# Substitutions in a nanobody designed against GlgS

The target is the glycogen synthesis protein GlgS from Enterobacteriaceae.

Target sequence: MQLVGDRSFVSSRDLDFLAFSFARMRSLGRYLCTDAITGNMDEDCRARFLRHYANCYEQLQENTKKM

Starting nanobody, numbered sequentially along the chain: QVQLVESGGGLVQAGGSLRLSCAASGRTDSVIIMGWFRQAPGKEREIVGAIAASIPDAYYADSVRGRVTISRDYAQNTVYLQMNSLKPEDTAVYYCAAILPGGFRGLGALSSYAYWGQGTQVTVSS

Predicted complex (target, then binder):
């Protein structure tokens, strides 16, 4: 059940941590459906997460090529 | 169902160190995030940090940044909270907790966590 204060708990730092963690798992071949984490986000929060996730994944792929 | 059991609490002098353990059992492969929380007497339960399920990425609250480390032993399904440079204000009951798919509402939001341990007491004397 939603509480009035729950909507403000998803911070920029939460998004950064989650985006990098999911992108890194994917870069190691362990894909998790992003719906597992975004299901309770509003559309703006979800869009920002998915964009950051894609950027992190792209960056990790660039680094893997240099290895 | 997921069962979480904390251990490692106790009495320690200020400036000391302590390592807490959170042993997980049951259907642990569905857990996406493990968090550490604490609750001092008369205060609300607050996040200490969190760790992702499959890799060693960790988040730390500002109040403990630089003094704690969260790690995982994948073979034993155990998450650790290493606390250094302990202060009397770190005195609290420490809880581990787990987020399942679909439950995330914020790392510090208690409603994100479907399962909780019983807690372990940490007391830091001056």
């Amino acid at each position: 059940m939603q509480l009035v204060g729950d909507r403000s708990f998803v911070s920029s730092r939460d998004l950064d941590f989650l985006a990098f963690s999911f992108a890194r798992m994917r870069s190691l071949g362990r894909y998790l459906c992003t719906d597992a984490i975004t299901g309770n986000m509003d559309e703006d929060c979800r869009a920002r997460f998915l964009r950051h996730y894609a950027n992190c994944y792209e960056q990790l792929q660039e680094n893997t090529k240099k290895m | 169902q997921v069962q979480l059991v904390e251990s490692g609490g106790g009495l320690v002098q200020a400036g000391g160190s302590l390592r807490l353990s959170c042993a997980a059992s049951g259907r642990t492969d569905s857990v996406i995030i493990m968090g550490w929380f604490r609750q001092a007497p008369g205060k609300e339960r607050e996040i200490v940090g969190a760790i992702a399920a499959s890799i060693p990425d960790a988040y730390y609250a500002d109040s403990v940044r630089g003094r704690v480390t969260i790690s995982r032993d994948y073979a034993q399904n155990t998450v650790y909270l290493q606390m250094n440079s302990l202060k009397p204000e770190d005195t609290a009951v420490y809880y581990c907790a787990a987020i399942l798919p679909g439950g995330f509402r914020g790392l510090g939001a208690l409603s994100s966590y479907a399962y909780w341990g019983q807690g372990t007491q940490v007391t830091v004397s001056s």

All structures and outcomes here are computed predictions, untested by experiment.

## CDR2, CDR3 and the helix bearing target F17

Round 1 examines D57N in CDR2. Predicted binding is enhanced, and the variant becomes the baseline. Binder D57 lies against target F20, hydrogen-bonds to S21 and forms a salt bridge with R24. The neutral amide keeps the S21 bond, gives up the salt bridge and shifts from F20 to F17, which binder I33 now also meets. Asparagine may be easier than a carboxylate to bury beside these aromatic rings.

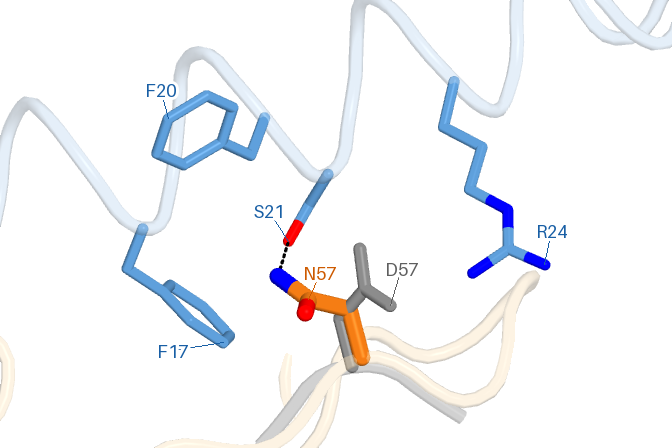
D57N beside target F17, F20, S21 and R24, with the old side chain gray, the new one orange and target residues blue. Throughout, dashed lines are the polar contacts of just the one model drawn; only those that persist from model to model count as bonds in the text.

With L107K in CDR3, round 2, affinity is expected to fall sharply. Binder L107 rests on target D14 and F17, and its backbone hydrogen-bonds to D14. The variant has no reliable placement on the target. Although lysine could in principle pair with D14, it is probably a poor replacement for leucine's hydrophobic cover over F17.

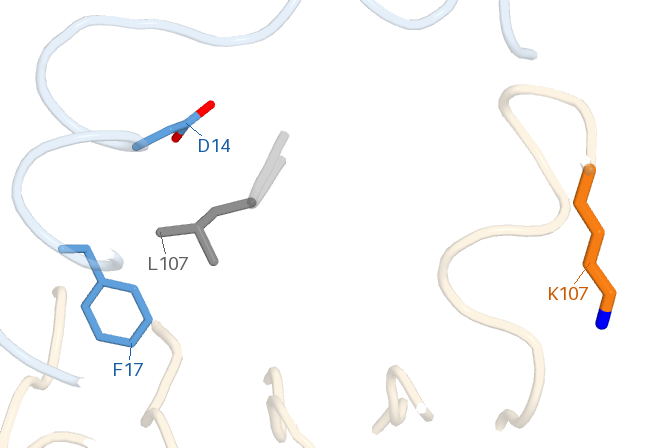
L107K laid onto the earlier design's pose, with target D14 and F17.

Round 3 compares I32R/G102Y/R105Y with the baseline, and the computed outcome is negative for binding. In the baseline, I32 of CDR1 touches target F22. In CDR3, G102 makes backbone hydrogen bonds to target A36 and N40, and R105 leans on N40. Charge beside F22 or bulk at binder 102 could be responsible, but the variant's pose is uncertain and the effects cannot be separated.

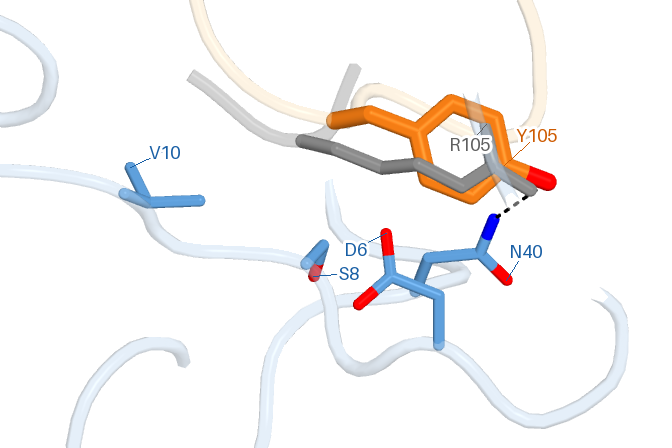
R105Y with target D6, S8, V10 and N40.

In round 4, the expectation is that L107I weakens binding. The baseline's contacts with target D14 and F17 give way to an ill-defined pose. Isoleucine is as hydrophobic as leucine but branches nearer the backbone, which suggests that shape matters here as well.

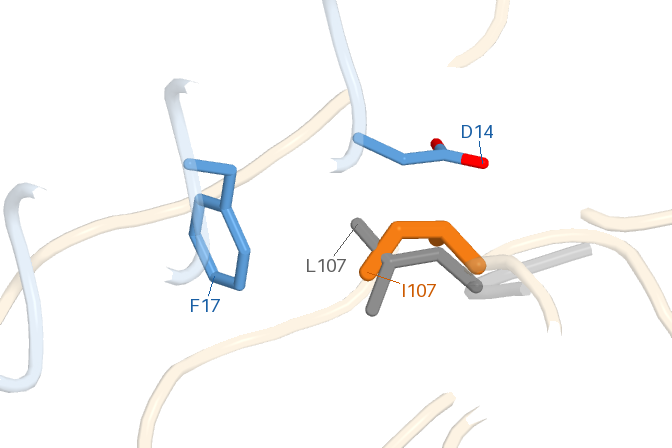
L107I with target D14 and F17.

## The surfaces around target M25 and N40

Owing to I55V in CDR2, round 5, the modelled complex strengthens, and this substitution is carried forward. Binder I55 sits against target S21 and R24. Valine retains both and adds M25, while neighbouring binder S54 loses its M25 contact. The smaller side chain may settle more closely against the helix.

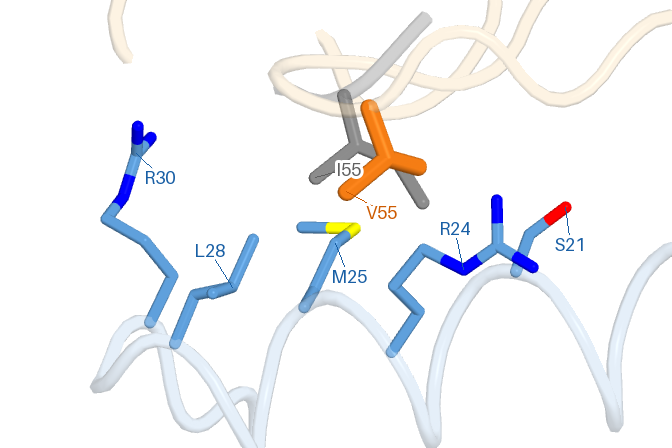
I55V with target S21, R24, M25, L28 and R30.

Under G103R in CDR3, round 6, the predicted interface becomes weaker. Arginine, like glycine, only grazes target A36 and N40. Binder G102 loses its backbone bond to N40, and binder F104 trades target D14 for I37. Hydrogen bonds gained from binder D29 to target R30 and binder N57 to target S21 apparently do not compensate. Glycine may permit a loop conformation that arginine disturbs.

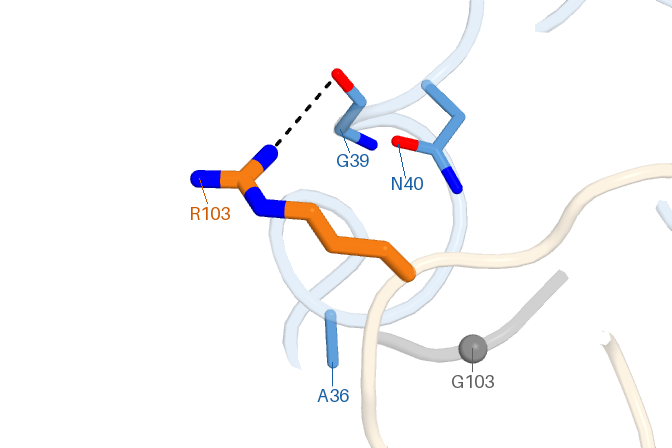
G103R with target A36, G39 and N40.

Round 7 examines A53M in CDR2. Predicted binding is diminished. Alanine makes no lasting contact, and methionine merely brushes target M25. Binder N57 exchanges packing on target S21 for hydrogen bonds to S21 and the F17 backbone. These small changes do not clearly explain the loss.

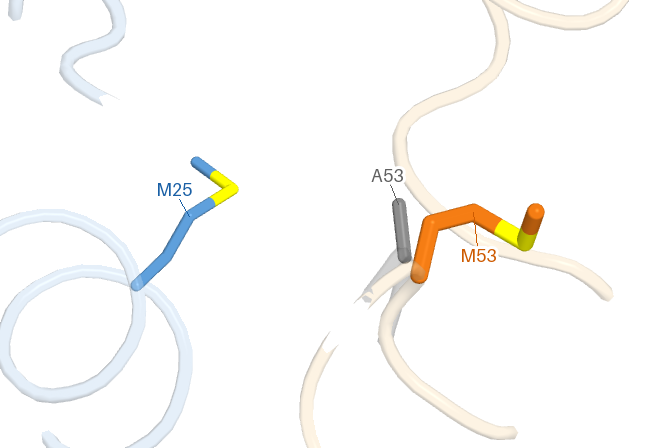
A53M with target M25.

With I51V in CDR2, round 8, predicted affinity stays about level, and the baseline is kept. Either side chain has only a glancing contact with target F17, so trimming it plausibly costs little. A new contact between binder I33 and target F22 brings no evident benefit.

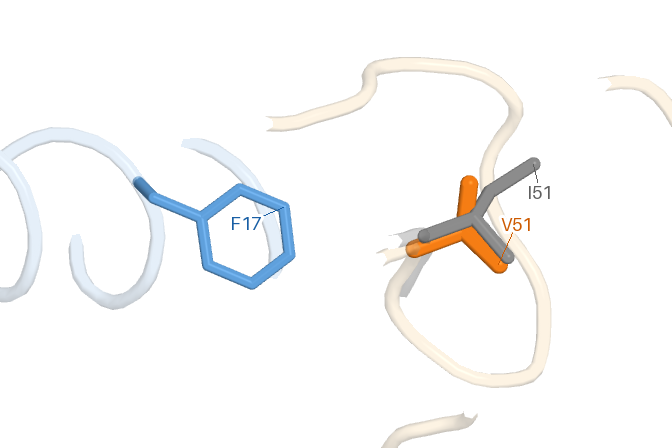
I51V with target F17.

## CDR3 and its partners in the other loops

Round 9 sets I33V/N57V/R105H against the baseline, with a computed outcome that is strongly negative for binding. At this stage, binder I33 contacts target F17, binder N57 lies on S21 and hydrogen-bonds to R24, and binder R105 meets N40. Valine cannot supply that side-chain hydrogen bond, but the variant has no dependable pose and any of the substitutions could contribute.

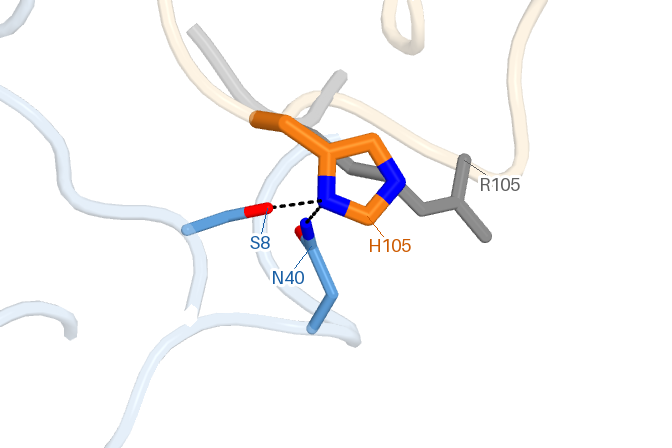
R105H with target S8 and N40.

In round 10, R105G is expected to weaken binding. Packing against target N40 disappears, leaving faint contact with target F9 and V10. The bonds from binder D29 and N57 seen in round 6 reappear, again without a net gain. Position 105 seems to benefit from a side chain that reaches N40, and glycine may also loosen the loop.

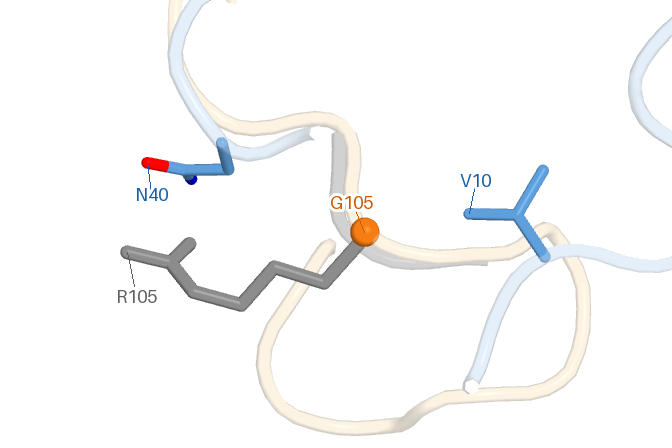
R105G with target V10 and N40.

Owing to I51L/R105P/A109P, round 11, the modelled complex weakens greatly and its arrangement becomes uncertain. In the baseline, I51 scarcely reaches target F17, R105 contacts target N40, and A109 has no consistent partner. Proline restricts the backbone and removes its amide hydrogen, so distortion of CDR3 is plausible, though no substitution is isolated.

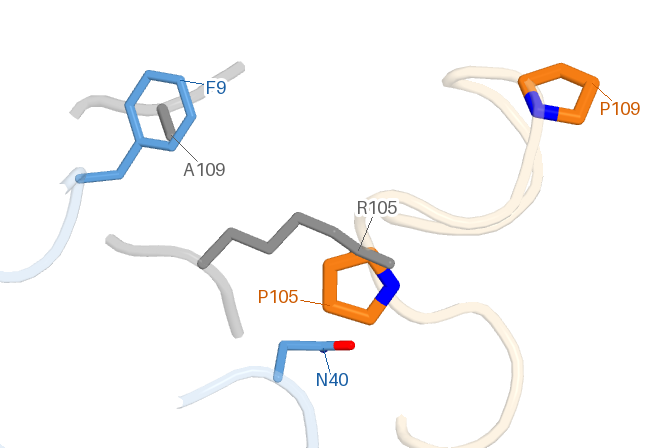
R105P/A109P laid onto the earlier design's pose, with target F9 and N40.

Under N57T/G102Y/L107I, round 12, the predicted interface becomes much weaker, with no trustworthy pose. The substitutions affect binder N57 at target S21 and R24, G102 at target A36 and N40, and L107 at target D14 and F17. L107I is already unfavorable alone, and the larger loss here suggests a further cost from one or both of the others.

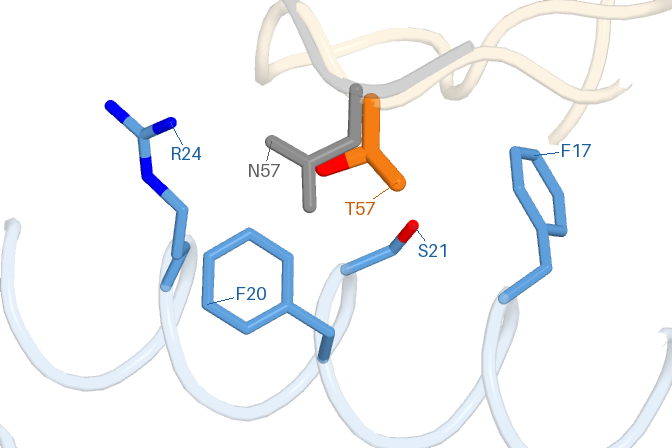
N57T with target F17, F20, S21 and R24.

## The hydrophobic patch and the CDR2 edge

Round 13 examines F104D in CDR3. Predicted binding is severely diminished. Binder F104 nestles among target V10, D14, L18 and M41, with a backbone hydrogen bond to N40. The variant cannot be placed with confidence. Aspartate removes the ring and would put negative charge in a largely hydrophobic site beside D14, a likely reason for the loss.

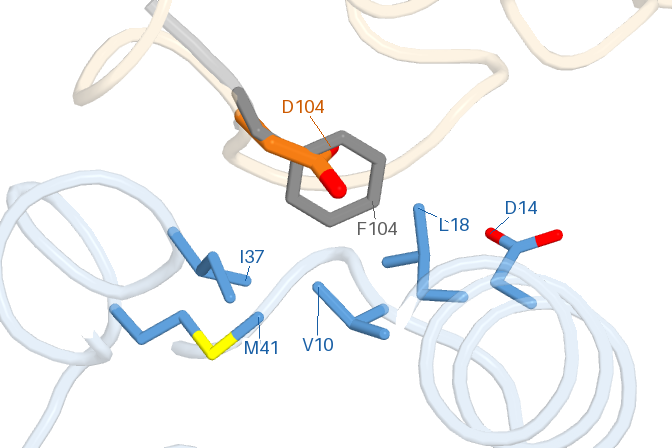
F104D with target V10, D14, L18, I37 and M41.

With V55F in CDR2, round 14, affinity will probably drop steeply. Valine fits against target S21, R24 and M25, whereas the phenylalanine variant finds no well-defined pose. Together with round 5, this suggests limited room, with valine favored over isoleucine and an aromatic ring too large.

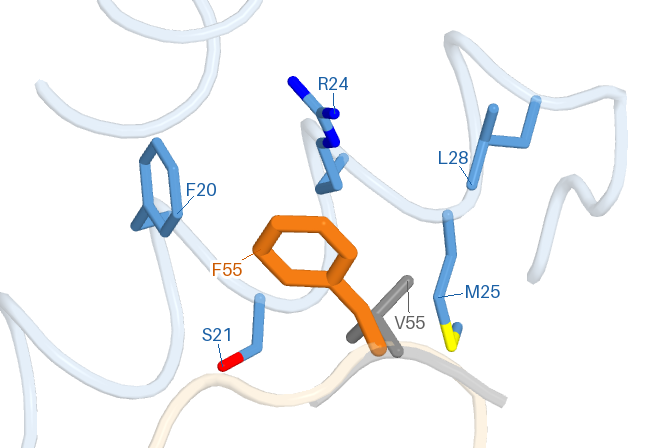
V55F with target F20, S21, R24, M25 and L28.

Round 15 compares S54T in CDR2 with the baseline. The computed outcome is essentially flat for binding, and serine stays. Both residues lie against target R30, and threonine's extra methyl group finds no new partner.

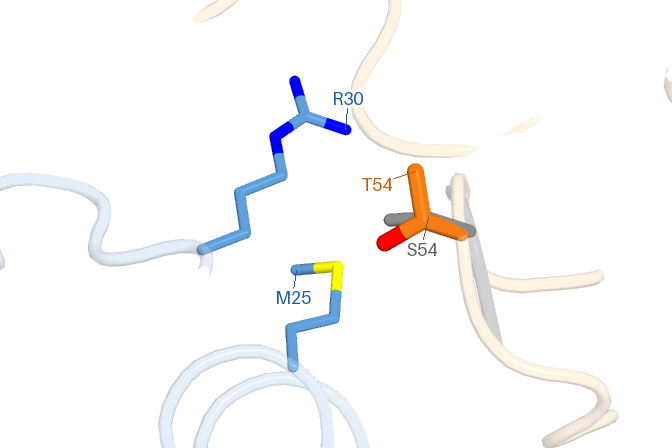
S54T with target M25 and R30.

## The central helix and its flanking loops

In round 16, the expectation is that A52M/G102N/R105F strengthens binding, and all three substitutions enter the baseline. In CDR2, A52 hardly reaches target F17 and S21, whereas methionine packs against both and against M25. Binder N102 preserves glycine's backbone bonds to target A36 and N40. Binder F105 keeps the N40 contact, adds target S8 and forms a backbone-to-backbone hydrogen bond with target F9.

Elsewhere, binder F104 gains target I37, while binder I32, I33 and V55 lose target F22, F17 and S21, respectively. Fuller packing at 52 and 105 could explain the gain, but none of the substitutions is tested alone.

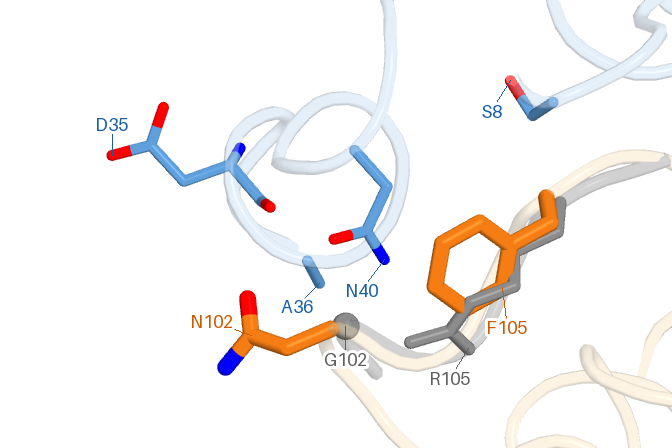
R105F/G102N with target S8, D35, A36 and N40.

Owing to I33N/F105T/L107Q, round 17, the modelled complex weakens markedly and has no reliable pose. Binder I33 lightly touches target F17, L18 and I37, F105 spans target S8, F9 and N40, and L107 covers target D14 and F17. Each replacement is more polar, so lost hydrophobic packing is a reasonable but unisolated cause.

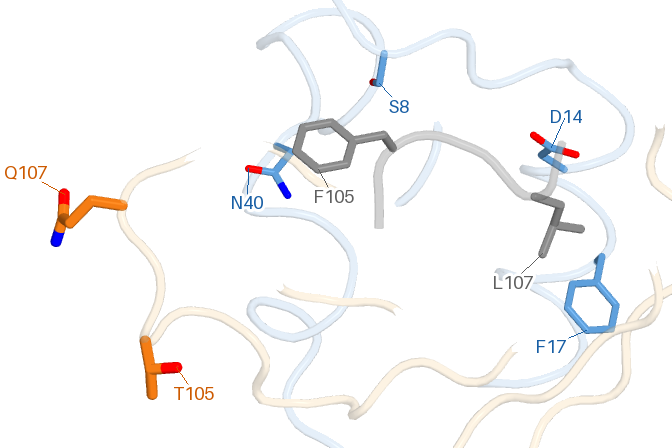
F105T/L107Q laid onto the earlier design's pose, with target S8, D14, F17 and N40.

## The overall interface

The best design is that of round 16, carrying A52M/I55V/D57N/G102N/R105F. It is predicted to bind far better than the starting nanobody, with moderate confidence in the modelled interface.

Final sequence: QVQLVESGGGLVQAGGSLRLSCAASGRTDSVIIMGWFRQAPGKEREIVGAIMASVPNAYYADSVRGRVTISRDYAQNTVYLQMNSLKPEDTAVYYCAAILPNGFFGLGALSSYAYWGQGTQVTVSS

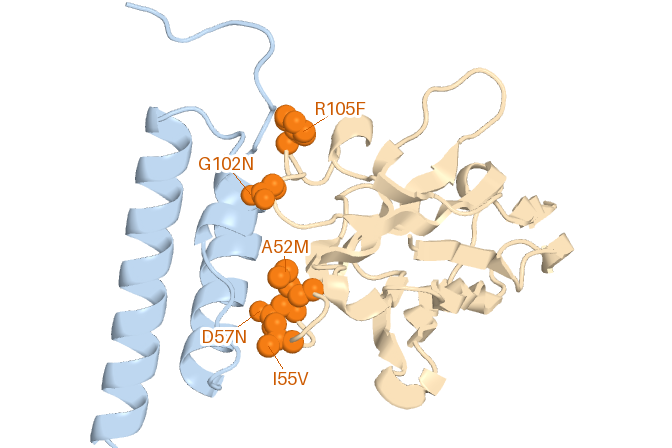
The final complex, with the target pale blue, the binder pale orange and side chains that differ from the start as orange spheres.

The predictions favor hydrophobic side chains of particular shapes in CDR3: phenylalanine at binder 104 against target V10, L18, I37 and M41, and leucine at 107 over target D14 and F17. Backbone hydrogen bonds from binder 102, 104, 105 and 107 tie this loop to target A36, N40, F9 and D14. Glycine is preferred to arginine at binder 103.

In CDR2, they favor a small hydrophobic valine at 55 against target R24 and M25, and neutral asparagine at 57 beside target F20 and S21. Methionine at binder 52, asparagine at 102 and phenylalanine at 105 are supported only as a set. Binder Y59, Y60 and D62 retain contacts with target R13, although their importance is untested.

Conservative changes at binder 51 and 54 appear tolerated. The predictions argue against aspartate at 104, lysine or isoleucine at 107, added bulk at 53 or 55, and removal of the side chain at 105. Tyrosine at 102 and proline at 105 or 109 are also suspect, though only on the evidence of combined substitutions.